Scientist: The binder covers a surface of a bacterial antibiotic biosynthesis monooxygenase that takes in the N-terminal segment, a later helical stretch, and the loop and strand that follow it.

The target sequence is: MDQHTTYLQQLQHNGGPVVLINQFDVAPEDAERFLDASADDAGFMRQQPGCISTQLHRGTAGSSTFVNVAVWESARGLGDAFRSPEFRTRTAQYPDSTVASPHVFEKVAVPGVCVA

The starting minibinder, 77 residues long, is: MTIREVYKKISKKIDDEDAKSIIFNILMAVFGDGNIENFSKEEIEEKIERLAFELSASPYKEEVAQFLEDLKKVLLN

Here is the predicted structure of the unmutated complex.
Amino acid sequence: MDQHTTYLQQLQHNGGPVVLINQFDVAPEDAERFLDASADDAGFMRQQPGCISTQLHRGTAGSSTFVNVAVWESARGLGDAFRSPEFRTRTAQYPDSTVASPHVFEKVAVPGVCVA
Amino acid sequence: MTIREVYKKISKKIDDEDAKSIIFNILMAVFGDGNIENFSKEEIEEKIERLAFELSASPYKEEVAQFLEDLKKVLLN
């Protein structure tokens, strides 16, 4: 989470597309339970209006750090999902050791390298 | 007693489902869950300050204020 900007402010962003990047730190013994919870969560999120894609990444070398990268048509759709009772239920399913660091981004173009 | 159990106790005063969702989801992101005993007083103070900052953008000003006051009472005595 950013030192000067709240996640709630980011969810109020006008426009899109936006990219949610959410880092999870999980105790090693909880990795399998985390994966199960994240699968159910991803299934819910894929059905929400405006969710374009979602991809979970696991740190290499046996890491129990995970990063989810999700593309949304707008921050509004992401915010609606975030406030839903169904998401709250899924948040509660994650292992106790799970700490999340979500942040919402816009893509930045670098001429000759990448597009926005 | 876990952070989640504390939430369940003190959030009973909150009627609005959106307020409940916002507070719970931000609380879990900032604190994670776990036994209160697993956090030092310094960690609790830092996390409550971060939580207060994150929730300051919420439109549910009264619900957030009451929740933060109650949370401090439980976690910091």

Colleague: All structures and binding changes here are computed, not measured. Each variant is compared with the working design, the best so far.

Scientist: What does A57E, in the binder's third helix, do?

Colleague: Computed binding goes up, and the substitution is kept. Alanine only grazes the target's Thr6, Leu8, Gln9 and Gln12, whereas the longer glutamate lies against Gln9 and hydrogen-bonds to it.

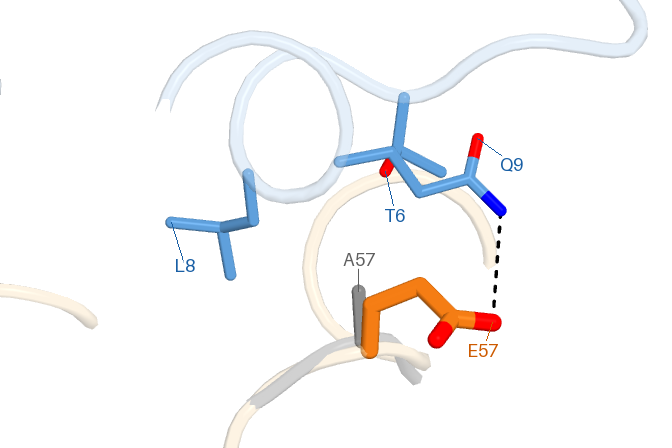
A57E beside target Thr6, Leu8 and Gln9, with the old side chain gray, the new one orange and target residues blue. Throughout, dashed lines are the polar contacts of just the one model drawn; the text counts only contacts that most of the models share.

Scientist: And R4A, in the first helix?

Colleague: It is expected to reduce affinity sharply, so Arg4 stays. Arginine hydrogen-bonds to the backbone of target Ala92 and forms a salt bridge with Asp96. A methyl group can do neither, which may be why no reliable binding arrangement emerges.

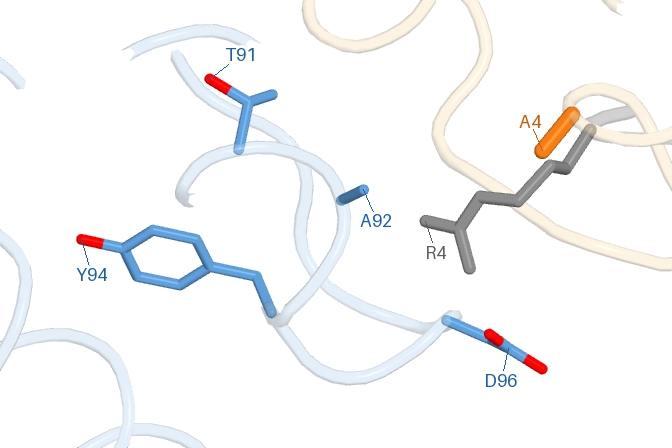
R4A near target Thr91, Ala92, Tyr94 and Asp96.

Scientist: What about R4M, E17R, G32Y and F53Y together?

Colleague: Computed binding falls steeply, and all are dropped. The variant removes binder Arg4's charge and reverses that of Glu17, which pairs with target Arg88. It also enlarges binder Gly32, near the target's Asp96 loop, and adds a hydroxyl to Phe53, which covers target Gln3 through Thr6. No dependable complex is predicted, and the blame cannot be divided.

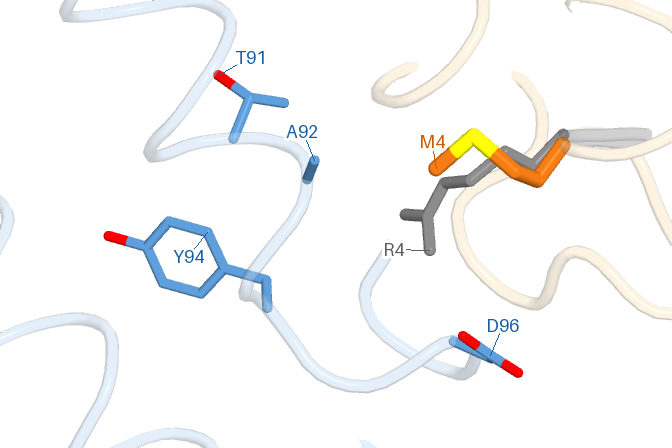
R4M, with the variant laid onto the earlier design's pose, near target Ala92, Tyr94 and Asp96.

Scientist: How does D33E fare, in the loop after the second helix?

Colleague: Predicted affinity is much lower, and it is set aside. Binder Asp33 makes a backbone-to-backbone hydrogen bond with target Asp96, despite their like charges. Glutamate keeps that charge on a longer arm and might worsen the repulsion, but the variant's placement is too uncertain to tell.

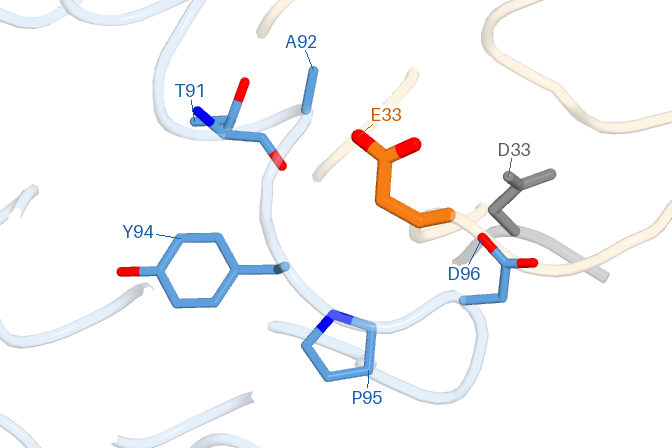
D33E near target Tyr94, Pro95 and Asp96.

Scientist: What happens with A29I, in the second helix?

Colleague: It is expected to enhance affinity and joins the working design. Alanine contacts target Ala100, including through a backbone hydrogen bond; isoleucine instead reaches Met1, Tyr7 and Pro102. Filling that hydrophobic patch probably helps. Elsewhere, hydrogen bonds form to target Tyr94 and Arg88, while binder Asp33 loses its backbone bond to Asp96.

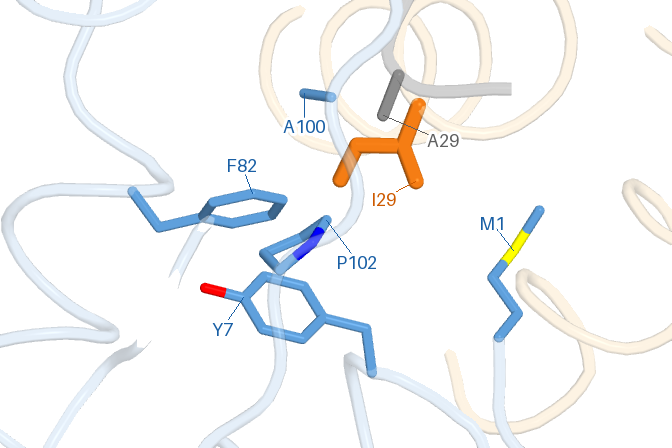
A29I among target Met1, Tyr7, Phe82, Ala100 and Pro102.

Scientist: And Y7R, in the binder's first helix?

Colleague: Computed binding is essentially unchanged, so tyrosine remains. It only brushes target Arg88, and arginine puts a like charge there. A new salt bridge from binder Asp18 to target Arg83 may offset that, along with lost packing at Thr91 and Ala92.

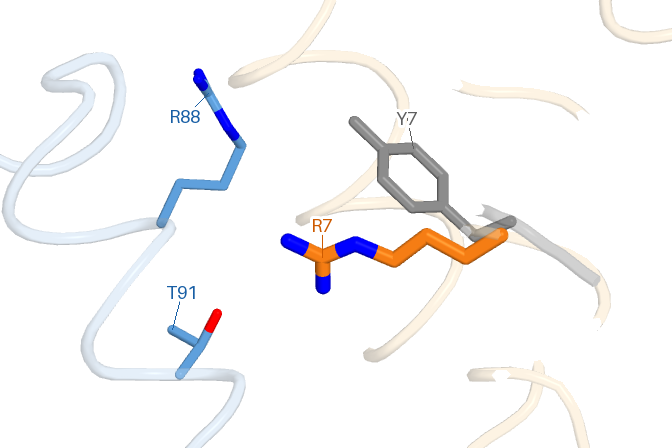
Binder Y7R near target Arg88 and Thr91.

Scientist: What comes of combining R4L, I22G, R50Y and E54F?

Colleague: A large loss of affinity is expected, and none is kept. Leucine cannot make Arg4's polar bonds, and glycine removes the side chain touching target Leu8 and Arg83. In the third helix, aromatic rings replace Arg50 and Glu54, which hydrogen-bond to the target's N-terminal backbone. Any of these could matter, and there is no trustworthy structure to inspect.

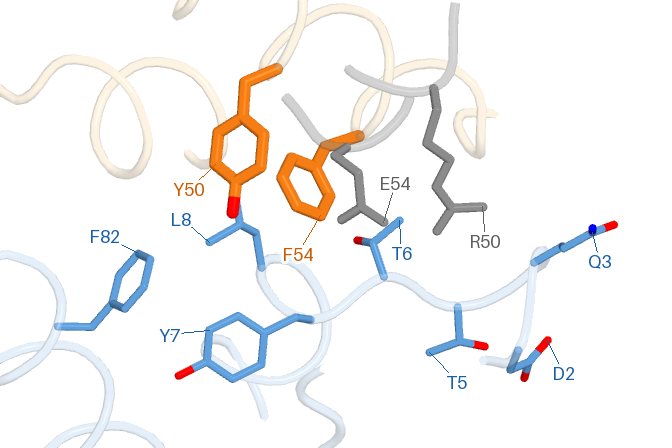
E54F and R50Y near target Asp2, Thr5, Thr6 and Tyr7.

Scientist: What does F24Y do in the second helix?

Colleague: Computed binding goes down, so Phe24 stays. Phenylalanine rests against target Arg88, Thr91 and Ala92. Tyrosine loses the Thr91 contact, as does binder Met28, suggesting that the hydroxyl disturbs a close fit.

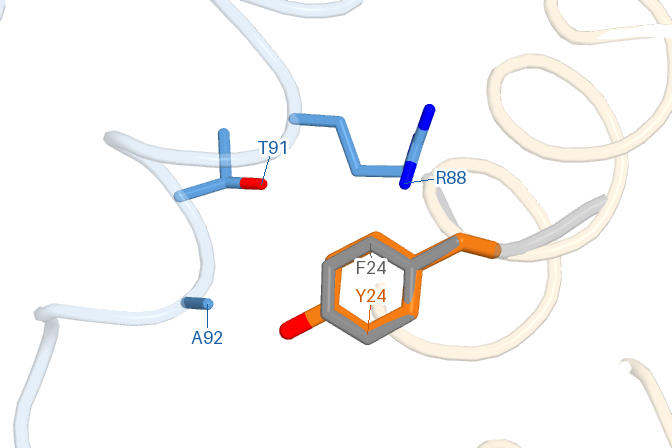
F24Y beside target Arg88, Thr91 and Ala92.

Scientist: And next door, N25Q?

Colleague: That is expected to reduce affinity greatly and is discarded. Asn25 nestles against target Phe82 and Phe87, hydrogen-bonding to the Phe82 backbone and to Thr91. An extra methylene plausibly moves the amide out of register, though the variant cannot be placed with confidence.

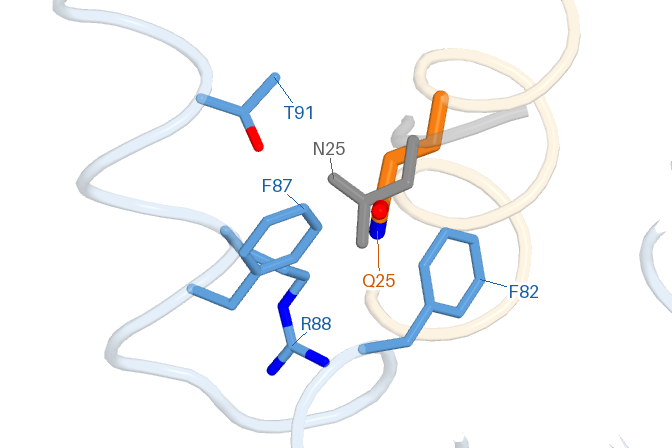
N25Q near target Phe82, Phe87 and Thr91.

Scientist: What about N25Y?

Colleague: Computed binding drops, though less severely, and asparagine is retained. The ring touches target Tyr7, Phe82, Phe87, Thr91 and Pro102 and hydrogen-bonds to target Asn22. But the original hydrogen bonds disappear, and binder Ile26 and Met28 lose packing. Broader contact apparently cannot replace the short amide's fit.

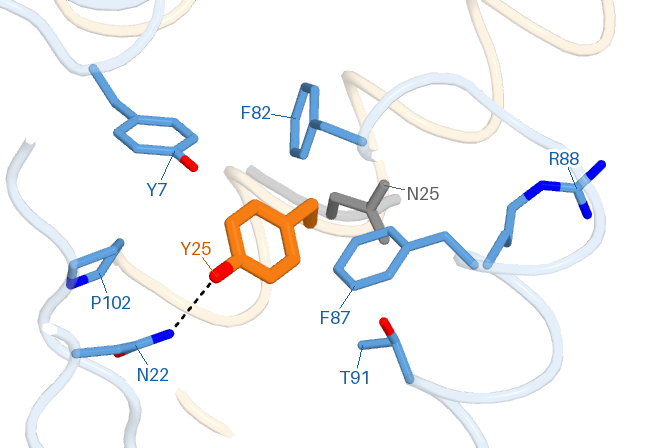
N25Y among target Tyr7, Asn22, Phe82, Phe87, Thr91 and Pro102.

Scientist: Back in the loop, how does D33G do?

Colleague: Computed binding rises substantially, and glycine is carried forward. The negative charge beside target Asp96 is gone, and binder Gly33 and Gly34 both make backbone hydrogen bonds to that residue. Relief of repulsion, perhaps helped by glycine's flexibility, would fit both this result and D33E.

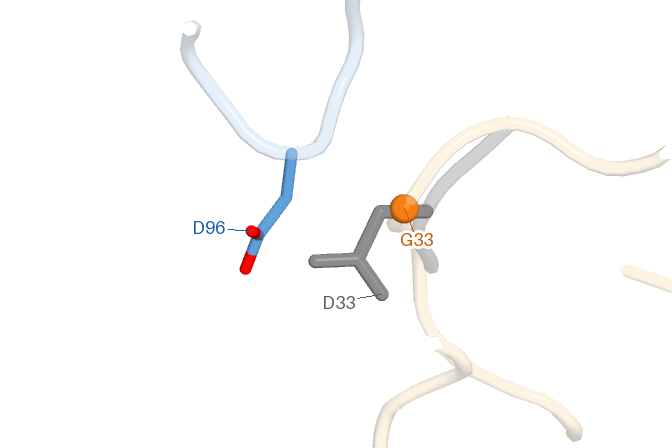
D33G beside target Asp96.

Scientist: What is the effect of R4K?

Colleague: Affinity is expected to improve, so lysine enters the working design. It preserves the salt bridge to target Asp96 and the bonds to the Ala92 and Tyr94 backbone, while giving up one to Thr91. These contacts don't explain the gain.

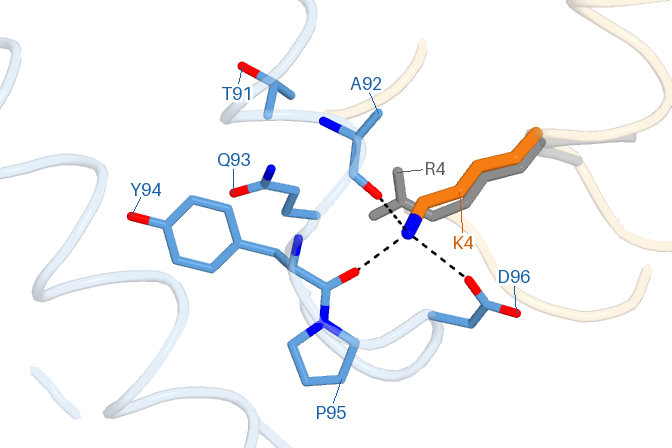
R4K near target Thr91, Ala92, Tyr94 and Asp96.

Scientist: And I22W, in the second helix?

Colleague: Computed binding goes down a long way, and Ile22 stays. Both side chains touch target Leu8 and Arg83, and little shifts elsewhere, so the contacts offer no clear cause. The indole may simply be too bulky.

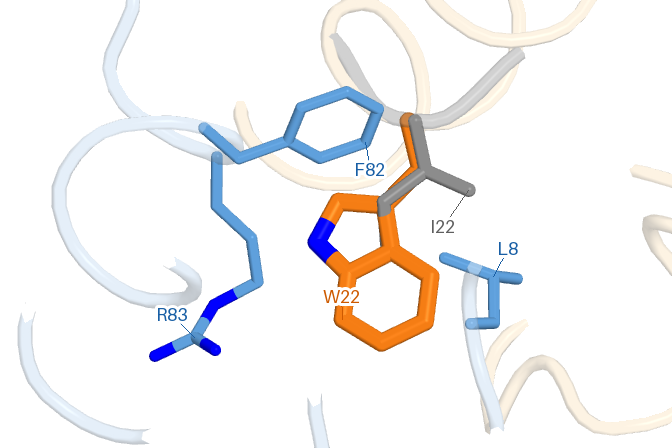
I22W beside target Leu8, Phe82 and Arg83.

Scientist: How about G34R, in the loop?

Colleague: Predicted affinity holds about steady, and glycine is left in place. Either residue bonds to target Asp96 through the backbone, so the added side chain seems to contribute little.

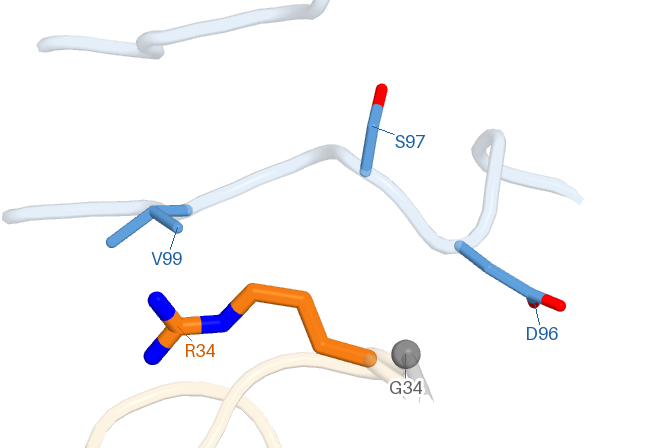
G34R near target Asp96, Ser97 and Val99.

Scientist: What does K4F do?

Colleague: It is expected to reduce affinity and is not adopted. Phenylalanine still leans on target Ala92 but loses lysine's hydrogen bonds and the Asp96 salt bridge. As with R4A, that points to a preference for positive charge here.

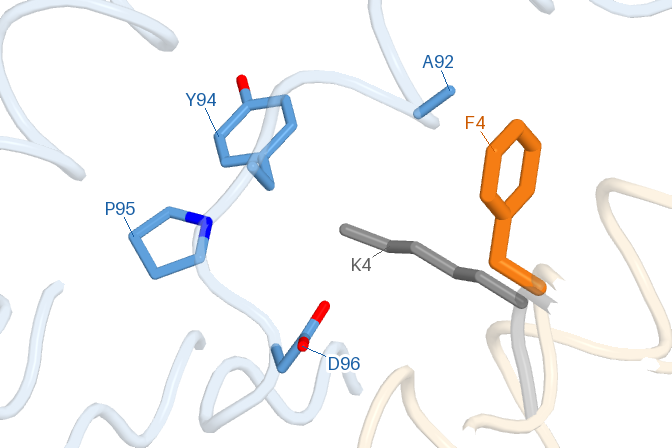
K4F near target Ala92, Tyr94 and Asp96.

Scientist: And Y7W, D18E, I36V and E57A together?

Colleague: Computed binding goes up, and all four are kept. Binder Trp7 has no lasting target contact, nor does loop position 36 before or after. Glu18 touches target Arg83 as aspartate did, and position 57 trades target Gln9 for Leu8. No single substitution can take the credit, so this doesn't show that alanine beats glutamate at 57.

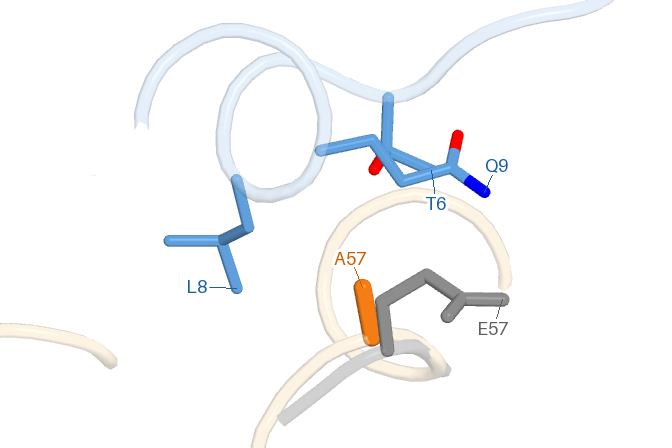
E57A beside target Thr6, Leu8 and Gln9.

Scientist: Which design comes out best overall?

Colleague: That one, with computed binding far above the start. It carries R4K, Y7W, D18E, A29I, D33G and I36V, with position 57 back at alanine.

Its sequence is: MTIKEVWKKISKKIDDEEAKSIIFNILMIVFGGGNVENFSKEEIEEKIERLAFELSASPYKEEVAQFLEDLKKVLLN

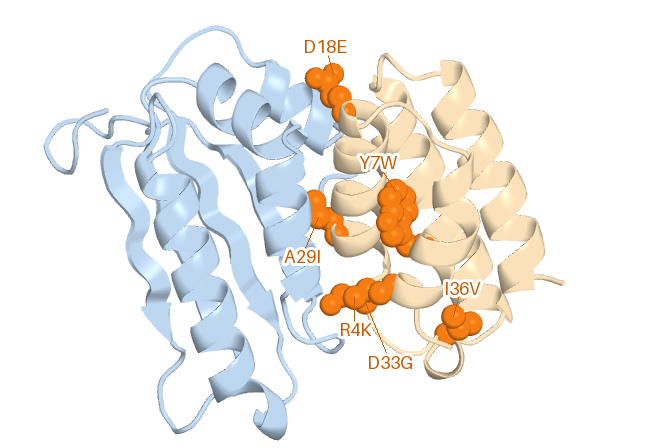
The final complex, with the target pale blue, the binder pale orange and side chains that differ from the start as orange spheres.

Scientist: So what does this target want from a binder?

Colleague: The predictions favor a closely fitted second helix: Ile22 against target Leu8 and Arg83, Phe24 across Arg88, Thr91 and Ala92, Asn25 bonding to Phe82 and Thr91, and a branched hydrophobe at 29 for Met1, Tyr7 and Pro102. Around target Asp96, they favor a positive side chain at binder position 4, preferably lysine, and glycine at 33 for backbone pairing.

Binder Glu17 pairs with target Arg88, while binder Arg50, Phe53 and Glu54 hold the target's N-terminal segment, though no variant tests these singly. The predictions argue against nonpolar residues at 4, acidic ones at 33, and larger side chains at 22, 24 or 25.